# Nanobody substitutions at the surface of an archaeal response regulator

The target is a response regulator from Euryarchaeota, or possibly one domain of it.

Target sequence: MKKGGDAVNKRRVMVVEDDSAVLETVQIMLGDKYEIIPATNGEEAVKKYKMFKPDVVLMDVMMPVMDGVEATKEIKKIDPQAKIIGLTAYARKKGKELLDAGALEVVEKPFTRRQLIEVIEKYLE

The site includes the helix running from Ala21 to Leu30, the nearby Asp19, and the loop from Lys109 to Thr112. Val15, Glu17 and Leu87 sit on strands, and Leu116 on another helix. The binder is a nanobody, numbered sequentially along its chain.

Starting nanobody: EVQLVESGGGLVQAGGSLRLSCAASGSISDFYVRRWYRQAPGKQRELVASIYSSGRTNYVDSVKGRFTISRDNAENTLYLQMNSLKPEDTAVYYCWDLDIDYFAAQYWGQGTQVTVSS

A model of the two together, with the target as the first chain:
């Protein structure tokens, strides 16, 4: 059971991104507000979703092994209520595929810390 | 917006030295990490060296002891000192910056050619 201010308010956000340095900056950028669960590919993301049940998933579309569209479909099979936000430079075409797979919204890269927090908070209870 | 421009490449004999520079323009404060990559003809781009905001550095094994990454924050410039050059170091060299203020804001230079003749 979490107690106190920051620990009680830290929701879990899984970030799926293939570049480990980018994942490191996510911890720096968002780690003061959220518990960050990193995943470097779609297969890892599916496994960690089962294990940690994150409150929100930030899903990069373009990844090796299992892309973000496929990972979104698998996660939605596991949890139809999964809250998945797509992050992509290809919002027009790949964004539609991600939305069709069950993502709630797609946000184009790059974006500020404030913009990212705003979209995450939109889908938290 | 950040723009990166590499310079210092050229043709050099094996055993020689070159110093690459990467000038950054725009509003650049502290980056989390800055890197040099290289891409030889017909090969995948590979990481060569990194320098973190803390000053910590990392190198790919093939260049350890020969290459030195450094920076000059006052001039917003990243350097790669390349000593004891080998023909296998022949590649296009790219600088790369990762901004801490924007999520996934990666910036690439257009590259500078390094050719090491035997």

Every structure and outcome here comes from prediction, and no binding has been measured. Each step is compared with the working design, meaning the best so far.

## The helix face and the loop around Phe111

Step 1 makes Tyr52Ser in the binder's CDR2 and Trp96Met in CDR3. Tyr52 only grazes target Glu24, and Trp96 only grazes target Asp19. The predicted effect is negative, and the variant has no reliable docked position. Such light contacts do not explain the loss, though either ring might help support the binder's loops.

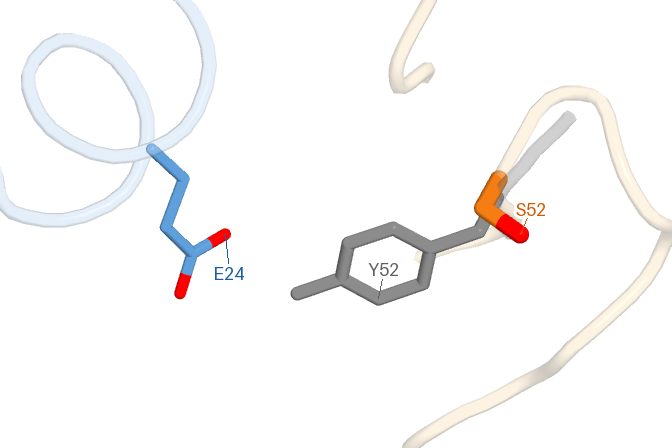
Tyr52Ser overlaid on the earlier pose near Glu24, with the old side chain gray, the new one orange and target residues blue. Dashes in these pictures mark polar contacts in a single prediction; a bond that most other predictions lack is treated as absent in the text.

Step 2 pairs Tyr32Asn with Tyr102Glu. Tyr32, in CDR1, hydrogen-bonds to target Glu24 and lies against Glu24, Thr25 and Ile28, while Tyr102, in CDR3, rests on target Phe111 and Thr112. Here the predicted effect is strongly negative, with no dependable pose. Asparagine is probably too short to cover the helix as tyrosine does, but the new charge at 102 could also contribute.

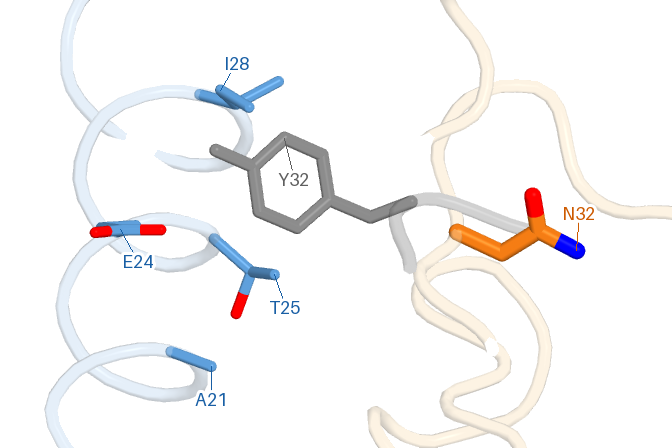
Tyr32Asn overlaid on the earlier pose, with target Ala21, Glu24, Thr25 and Ile28.

Step 3 tries Asn58Glu and Tyr102Val. Asn58, in CDR2, has no consistent target contact, and Tyr102 sits on the target's Phe111 and Thr112. The predicted effect is about neutral, so the working design stays. Glu58 also makes no lasting contact, while Val102 touches target Pro110 and Phe111. Position 102 apparently does not need an aromatic ring.

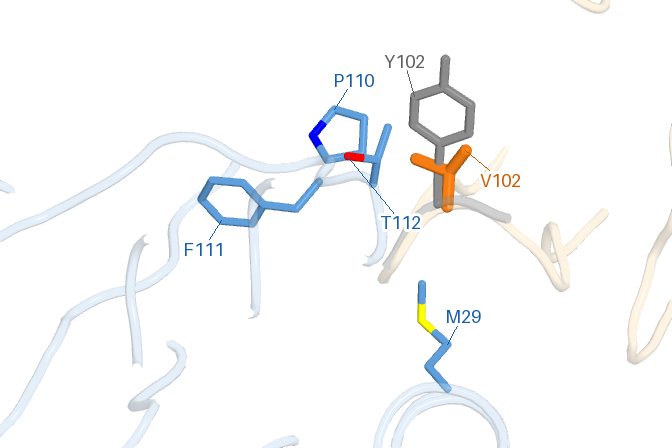
Tyr102Val beside target Met29, Pro110, Phe111 and Thr112.

In step 4, Phe31Ile accompanies Tyr32Asn. Phe31 has no stable contact with the target, whereas Tyr32 covers the helix and bonds to target Glu24. The pair has a large negative predicted effect, and docking becomes uncertain. Tyr32 is the only direct contact replaced, making it the likelier cause, although Phe31 may help shape CDR1.

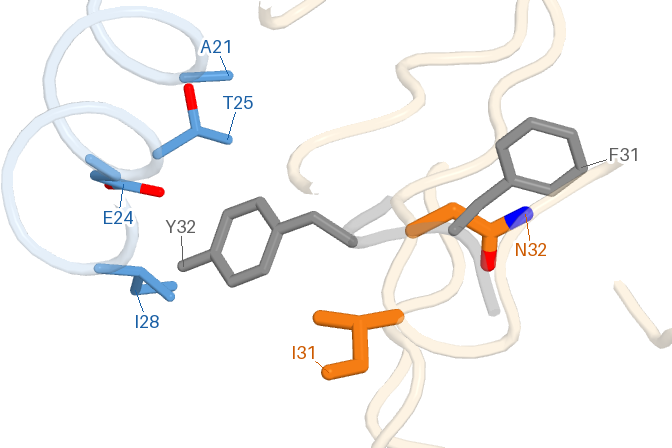
Tyr32Asn and Phe31Ile overlaid on the earlier pose, near target Ala21, Glu24, Thr25 and Ile28.

Step 5 combines Tyr32Asn, Asn58Glu and Ala104Leu. Tyr32 lies on the target helix, Asn58 has no steady partner, and Ala104 in CDR3 touches target Lys109. The predicted effect is again strongly negative, with no trustworthy pose. Tyr32Asn has now fared badly with different companions, which points to the lost tyrosine and says little about leucine at 104.

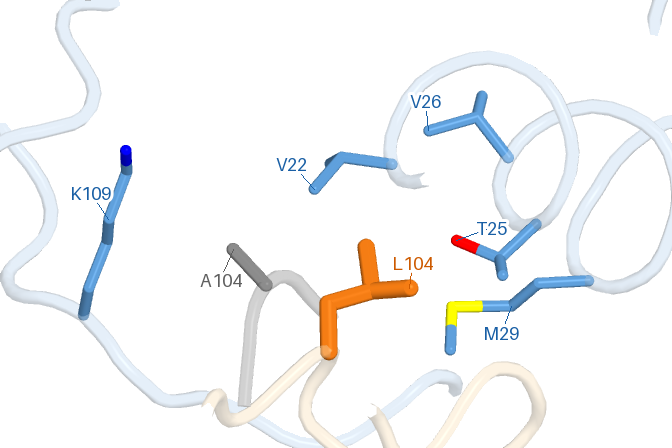
Ala104Leu overlaid on the earlier pose, among target Val22, Thr25, Val26, Met29 and Lys109.

Step 6 introduces Tyr102Trp and Ala105Gln. The original residues both meet the target loop, Tyr102 at Phe111 and Thr112 and Ala105 at Pro110. This has a negative predicted effect and leaves the binder's placement in doubt. Both side chains grow, so crowding against the loop is plausible, but either could be responsible.

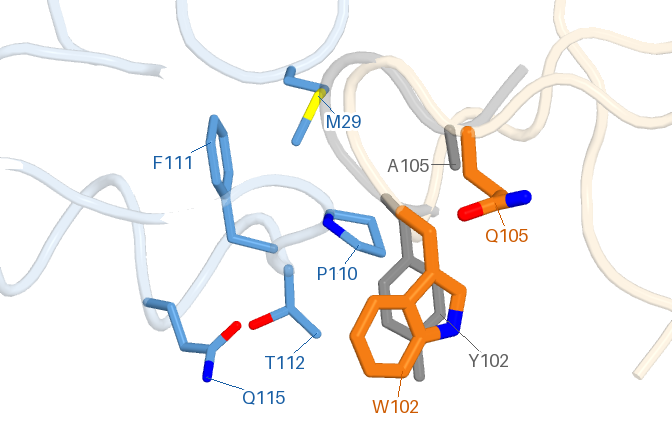
Tyr102Trp and Ala105Gln near target Met29, Pro110, Phe111, Thr112 and Gln115.

## CDR3 and the groove between helix and loop

Step 7 makes Val33Met, Leu98Val and Phe103Arg. Val33 brushes target Ala21, and Leu98 lies on target Ala21, Val22 and Thr25. Phe103 reaches into a groove lined by target Val15, Val26, Met29, Leu87, Phe111 and Leu116, and its backbone hydrogen-bonds to that of Phe111. The predicted effect is strongly negative, and no convincing complex emerges. Burying arginine's charge among nonpolar side chains is the most obvious suspect, though the other substitutions may add to the cost.

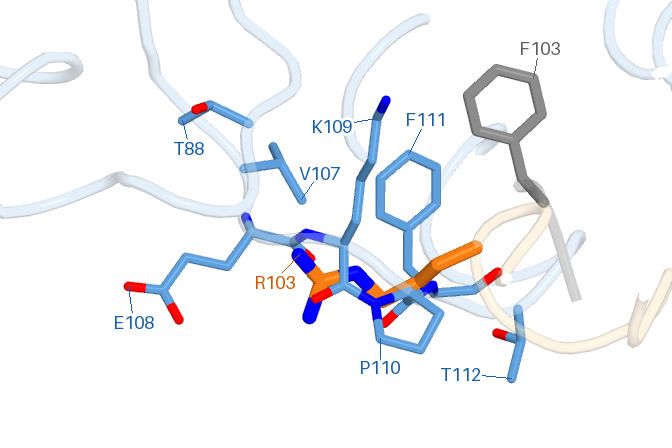
Phe103Arg overlaid on the earlier pose, with target Thr88 and the stretch from Val107 to Thr112.

Step 8 brings Leu98Ala and Ile100Arg. Both original residues lie along the target helix, Leu98 on Ala21, Val22 and Thr25, and Ile100 on Thr25 and Ile28. A large negative effect is predicted, without a reliable pose. Shortening one side chain and charging the other probably strips the helix of its nonpolar cover.

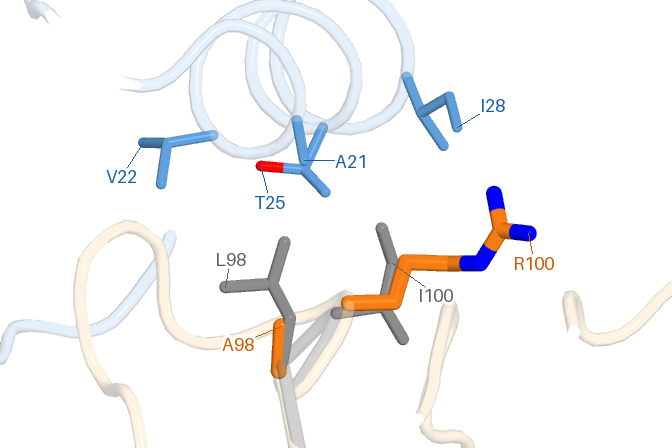
Ile100Arg and Leu98Ala overlaid on the earlier pose, against target Ala21, Val22, Thr25 and Ile28.

Step 9 pairs Tyr102Met with Phe103Trp. Tyr102 rests on target Phe111 and Thr112, and Phe103 occupies the groove. The predicted effect is positive, and this variant becomes the working design. Met102 keeps the old contacts and adds target Pro110. Trp103 retains the groove contacts and the backbone bond, extends to target Val22 and Thr25, and hydrogen-bonds to Thr25 and the Val22 backbone. Fuller occupation of the groove may explain the gain, though methionine could share the credit.

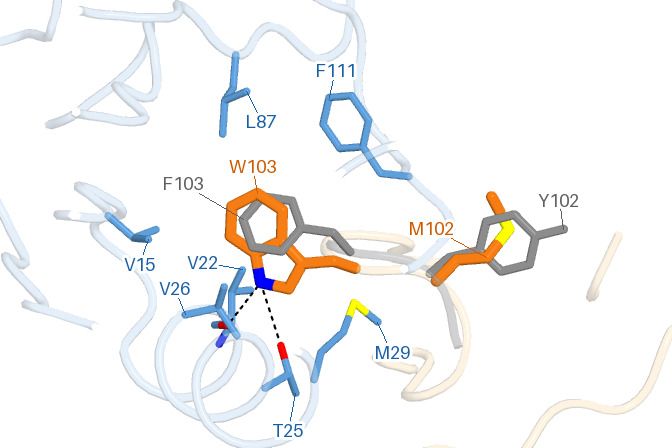
Phe103Trp and Tyr102Met with target Val15, Val22, Thr25, Val26, Met29, Leu87 and Phe111.

Step 10 makes Ile28Thr, Trp103Leu and Ala104Tyr. The binder's Ile28, in CDR1, has no regular target contact, Trp103 spans the groove, and Ala104 touches target Lys109. Together they give a positive predicted effect, and all are carried forward.

Thr28 makes no steady contact either. Leu103 gives up tryptophan's side-chain hydrogen bonds but keeps target Val26, Met29, Phe111 and Leu116, along with the backbone bond. Tyr104 now reaches target Val22, Val26, Leu87 and Phe111 as well as Lys109. The neighbors seem to divide the groove between them, with the smaller residue at 103 making room for a ring at 104.

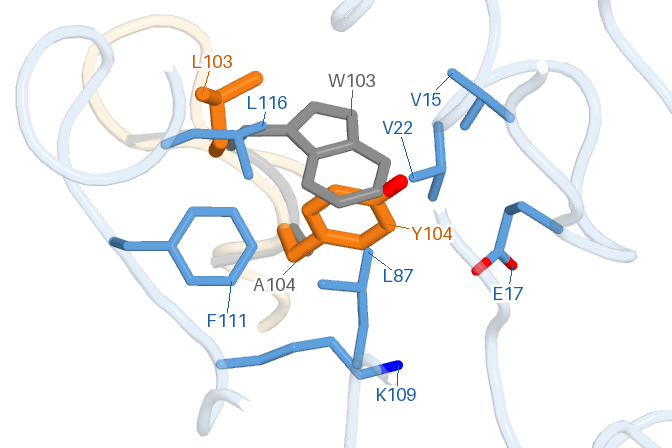
Trp103Leu and Ala104Tyr among target Val15, Glu17, Val22, Leu87, Lys109, Phe111 and Leu116.

## Asp19 and the floor of the groove

Step 11 tries Arg35Asp, Met102Trp and Leu103Trp. In the working design, Arg35 of CDR1 forms a salt bridge with target Asp19, Met102 lies along target Pro110 to Thr112, and Leu103 sits in the groove. The predicted effect is strongly negative, and the pose is no longer dependable. Aspartate at 35 would be expected to repel target Asp19. Trp103, accommodated earlier beside Ala104, may now compete with Tyr104 for space, and Trp102 adds further bulk.

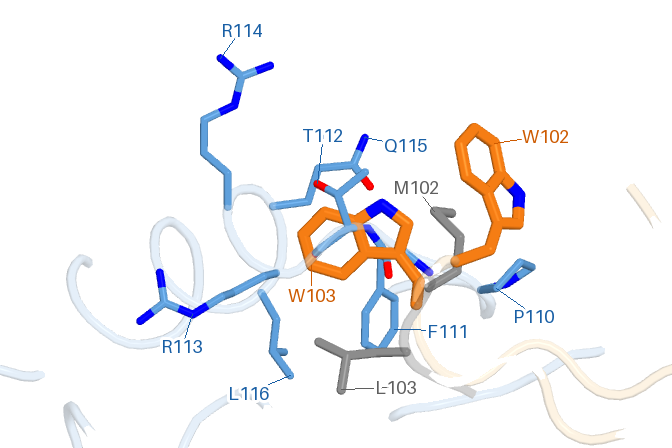
Leu103Trp and Met102Trp overlaid on the earlier pose, beside the target segment from Pro110 to Leu116.

Step 12 combines Ile100Val, Tyr104Asn and Ala105Thr. Ile100 touches target Thr25 and Ile28, Tyr104 fills the space around target Val22, Leu87 and Lys109, and Ala105 now just skims target Pro110. The result is a large negative predicted effect, with no credible docking. A small polar residue at 104 probably leaves a gap that Leu103 cannot fill, although the other substitutions are not cleared.

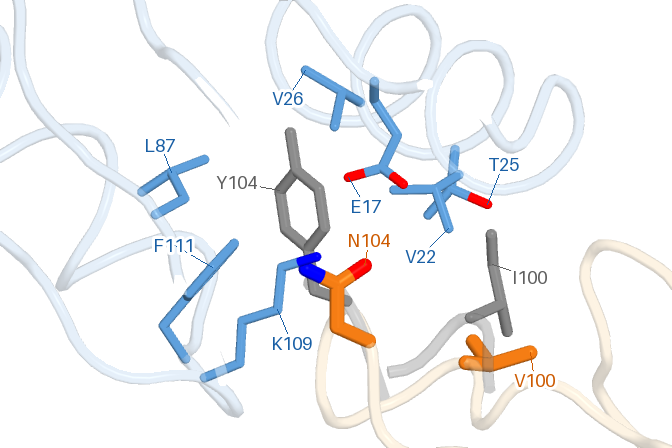
Tyr104Asn and Ile100Val with target Glu17, Val22, Thr25, Val26, Leu87, Lys109 and Phe111.

Step 13 makes Ile100Leu and Leu103His. Ile100 lies on the target helix, and Leu103 nestles against target Val26, Met29, Phe111 and Leu116. For this pair the predicted effect is strongly negative, and placement is uncertain. Histidine's polar ring likely suits this greasy pocket poorly, as arginine seemed to. The altered branching at 100 may also matter.

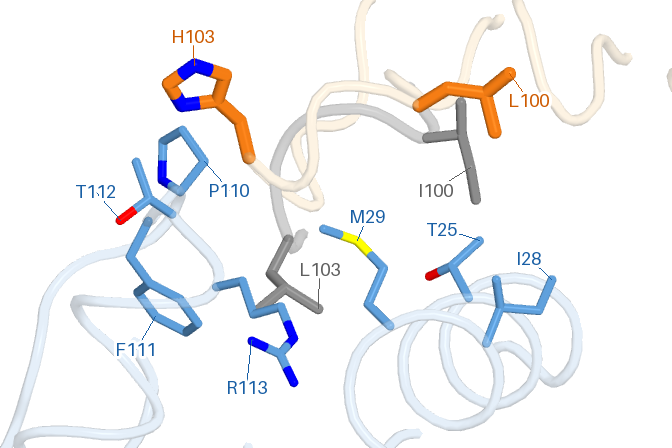
Leu103His and Ile100Leu overlaid on the earlier pose, near target Thr25, Ile28, Met29 and Pro110 to Arg113.

Step 14 introduces Met102Gln and Tyr104Trp. Met102 contacts target Pro110, Phe111 and Thr112, and Tyr104 contacts target Val22, Val26, Leu87, Lys109 and Phe111. The predicted effect is positive, and the working design takes both substitutions.

Trp104 keeps the tyrosine's contacts, reaches target Val15 and Glu17, and hydrogen-bonds to Glu17. Gln102 stays on target Pro110 and Phe111 but loses Thr112, and the binder's Gln106 regains a starting contact with target Val22. Tryptophan looks like the main contributor, since it offers both a broad nonpolar face and a donor for the acid, but it is not tested alone.

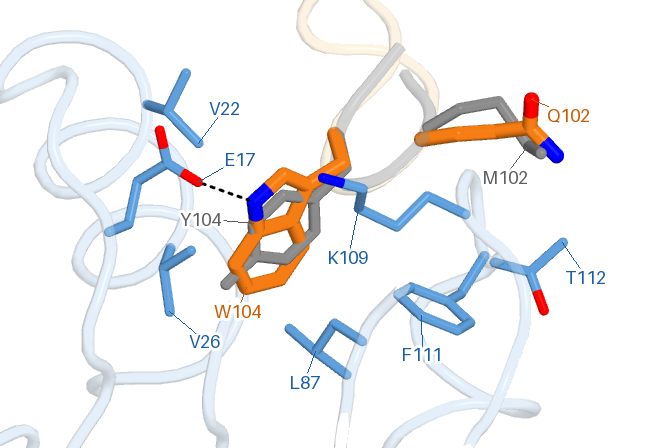
Tyr104Trp and Met102Gln with target Glu17, Val22, Val26, Leu87, Lys109, Phe111 and Thr112.

## Around Ala21 and Glu17

Step 15 pairs Val33Ile with Asp101Ser. Val33 makes only glancing contact with target Ala21, as does Asp101 with target Met29. The predicted effect is strongly negative, and no reliable pose remains. The contacts do not account for this; a change in the shape of CDR1 or CDR3 is one possibility.

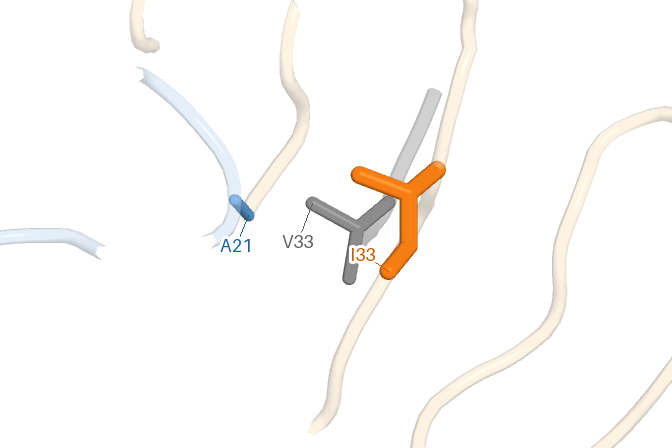
Val33Ile next to target Ala21.

Step 16 makes Arg35Ser and Tyr52Phe. Arg35 pairs with target Asp19, and Tyr52 lightly touches target Ala21 and Glu24. A strongly negative effect is predicted, with the docking unresolved. Serine cannot form the salt bridge, so this fits step 11 without requiring charge repulsion. Losing the hydroxyl at 52 could also contribute.

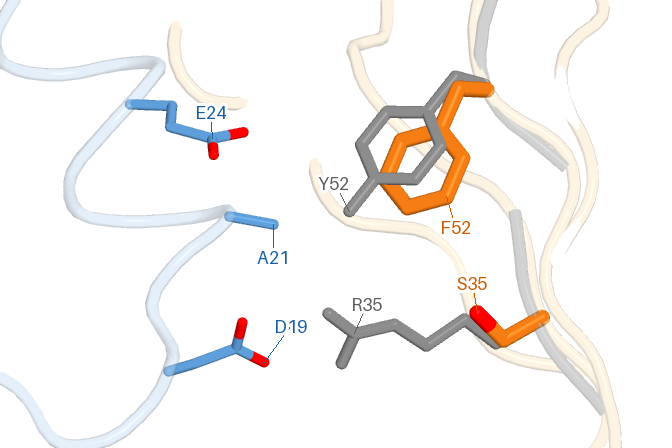
Tyr52Phe and Arg35Ser overlaid on the earlier pose, near target Asp19, Ala21 and Glu24.

Step 17 combines Tyr52Phe with Trp104Gly. Tyr52 sits at the edge of the helix contact, while Trp104 lies deep in the groove and bonds to target Glu17. The predicted effect is negative by a wide margin, and the binder has no well-defined position. Glycine would empty that space and loosen CDR3, which seems sufficient explanation. Still, Tyr52Phe appears in both this step and the previous one, so it cannot be assumed harmless.

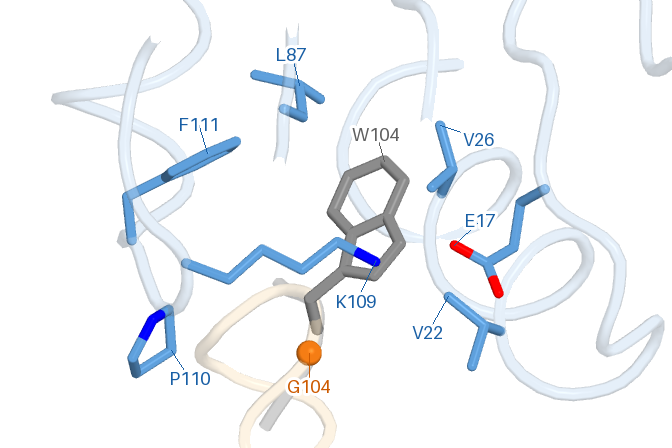
Trp104Gly among target Glu17, Val22, Val26, Leu87 and Lys109 to Phe111.

## The whole interface

The best design is the one from step 14, which differs from the start by Ile28Thr, Tyr102Gln, Phe103Leu and Ala104Trp. It is predicted to be far better than the starting nanobody, though confidence in its modelled interface is only moderate.

Final nanobody: EVQLVESGGGLVQAGGSLRLSCAASGSTSDFYVRRWYRQAPGKQRELVASIYSSGRTNYVDSVKGRFTISRDNAENTLYLQMNSLKPEDTAVYYCWDLDIDQLWAQYWGQGTQVTVSS

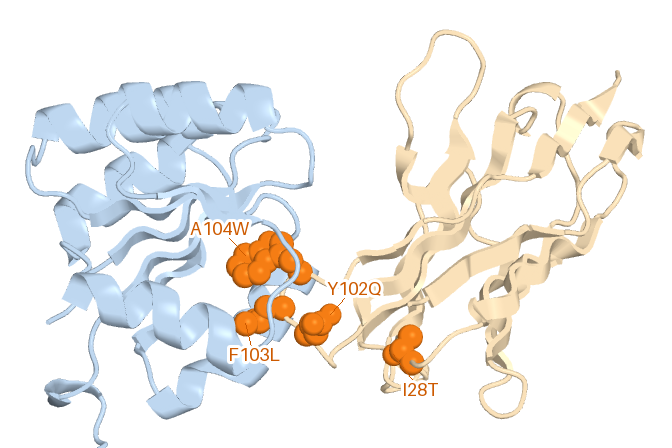
The final complex, with the target pale blue, the binder pale orange and the side chains that differ from the start as orange spheres.

The predictions favor a binder that fills the groove with a matched pair of CDR3 residues. Position 103 suits a hydrophobic side chain, with its backbone bonded to target Phe111. The best pairing found is Leu103 with Trp104, whose ring reaches the floor of the groove and bonds to target Glu17. Position 102 is more permissive, accepting tyrosine, valine, methionine or glutamine in the designs that hold up.

Along the target helix, the predictions favor keeping the binder's Tyr32 for its ring and its bond to Glu24, with Leu98 and Ile100 as nonpolar cover. They also favor Arg35 opposite target Asp19.

Since substitutions always come in groups, the cautions are inferences. The predictions argue against arginine or histidine at 103, a small residue at 104 beside Leu103, tryptophan at 102, and large rings at both 103 and 104. They also counsel care with the binder's Val33, Tyr52, Trp96 and Asp101, which make little contact with the target but are replaced only in variants that fare worse.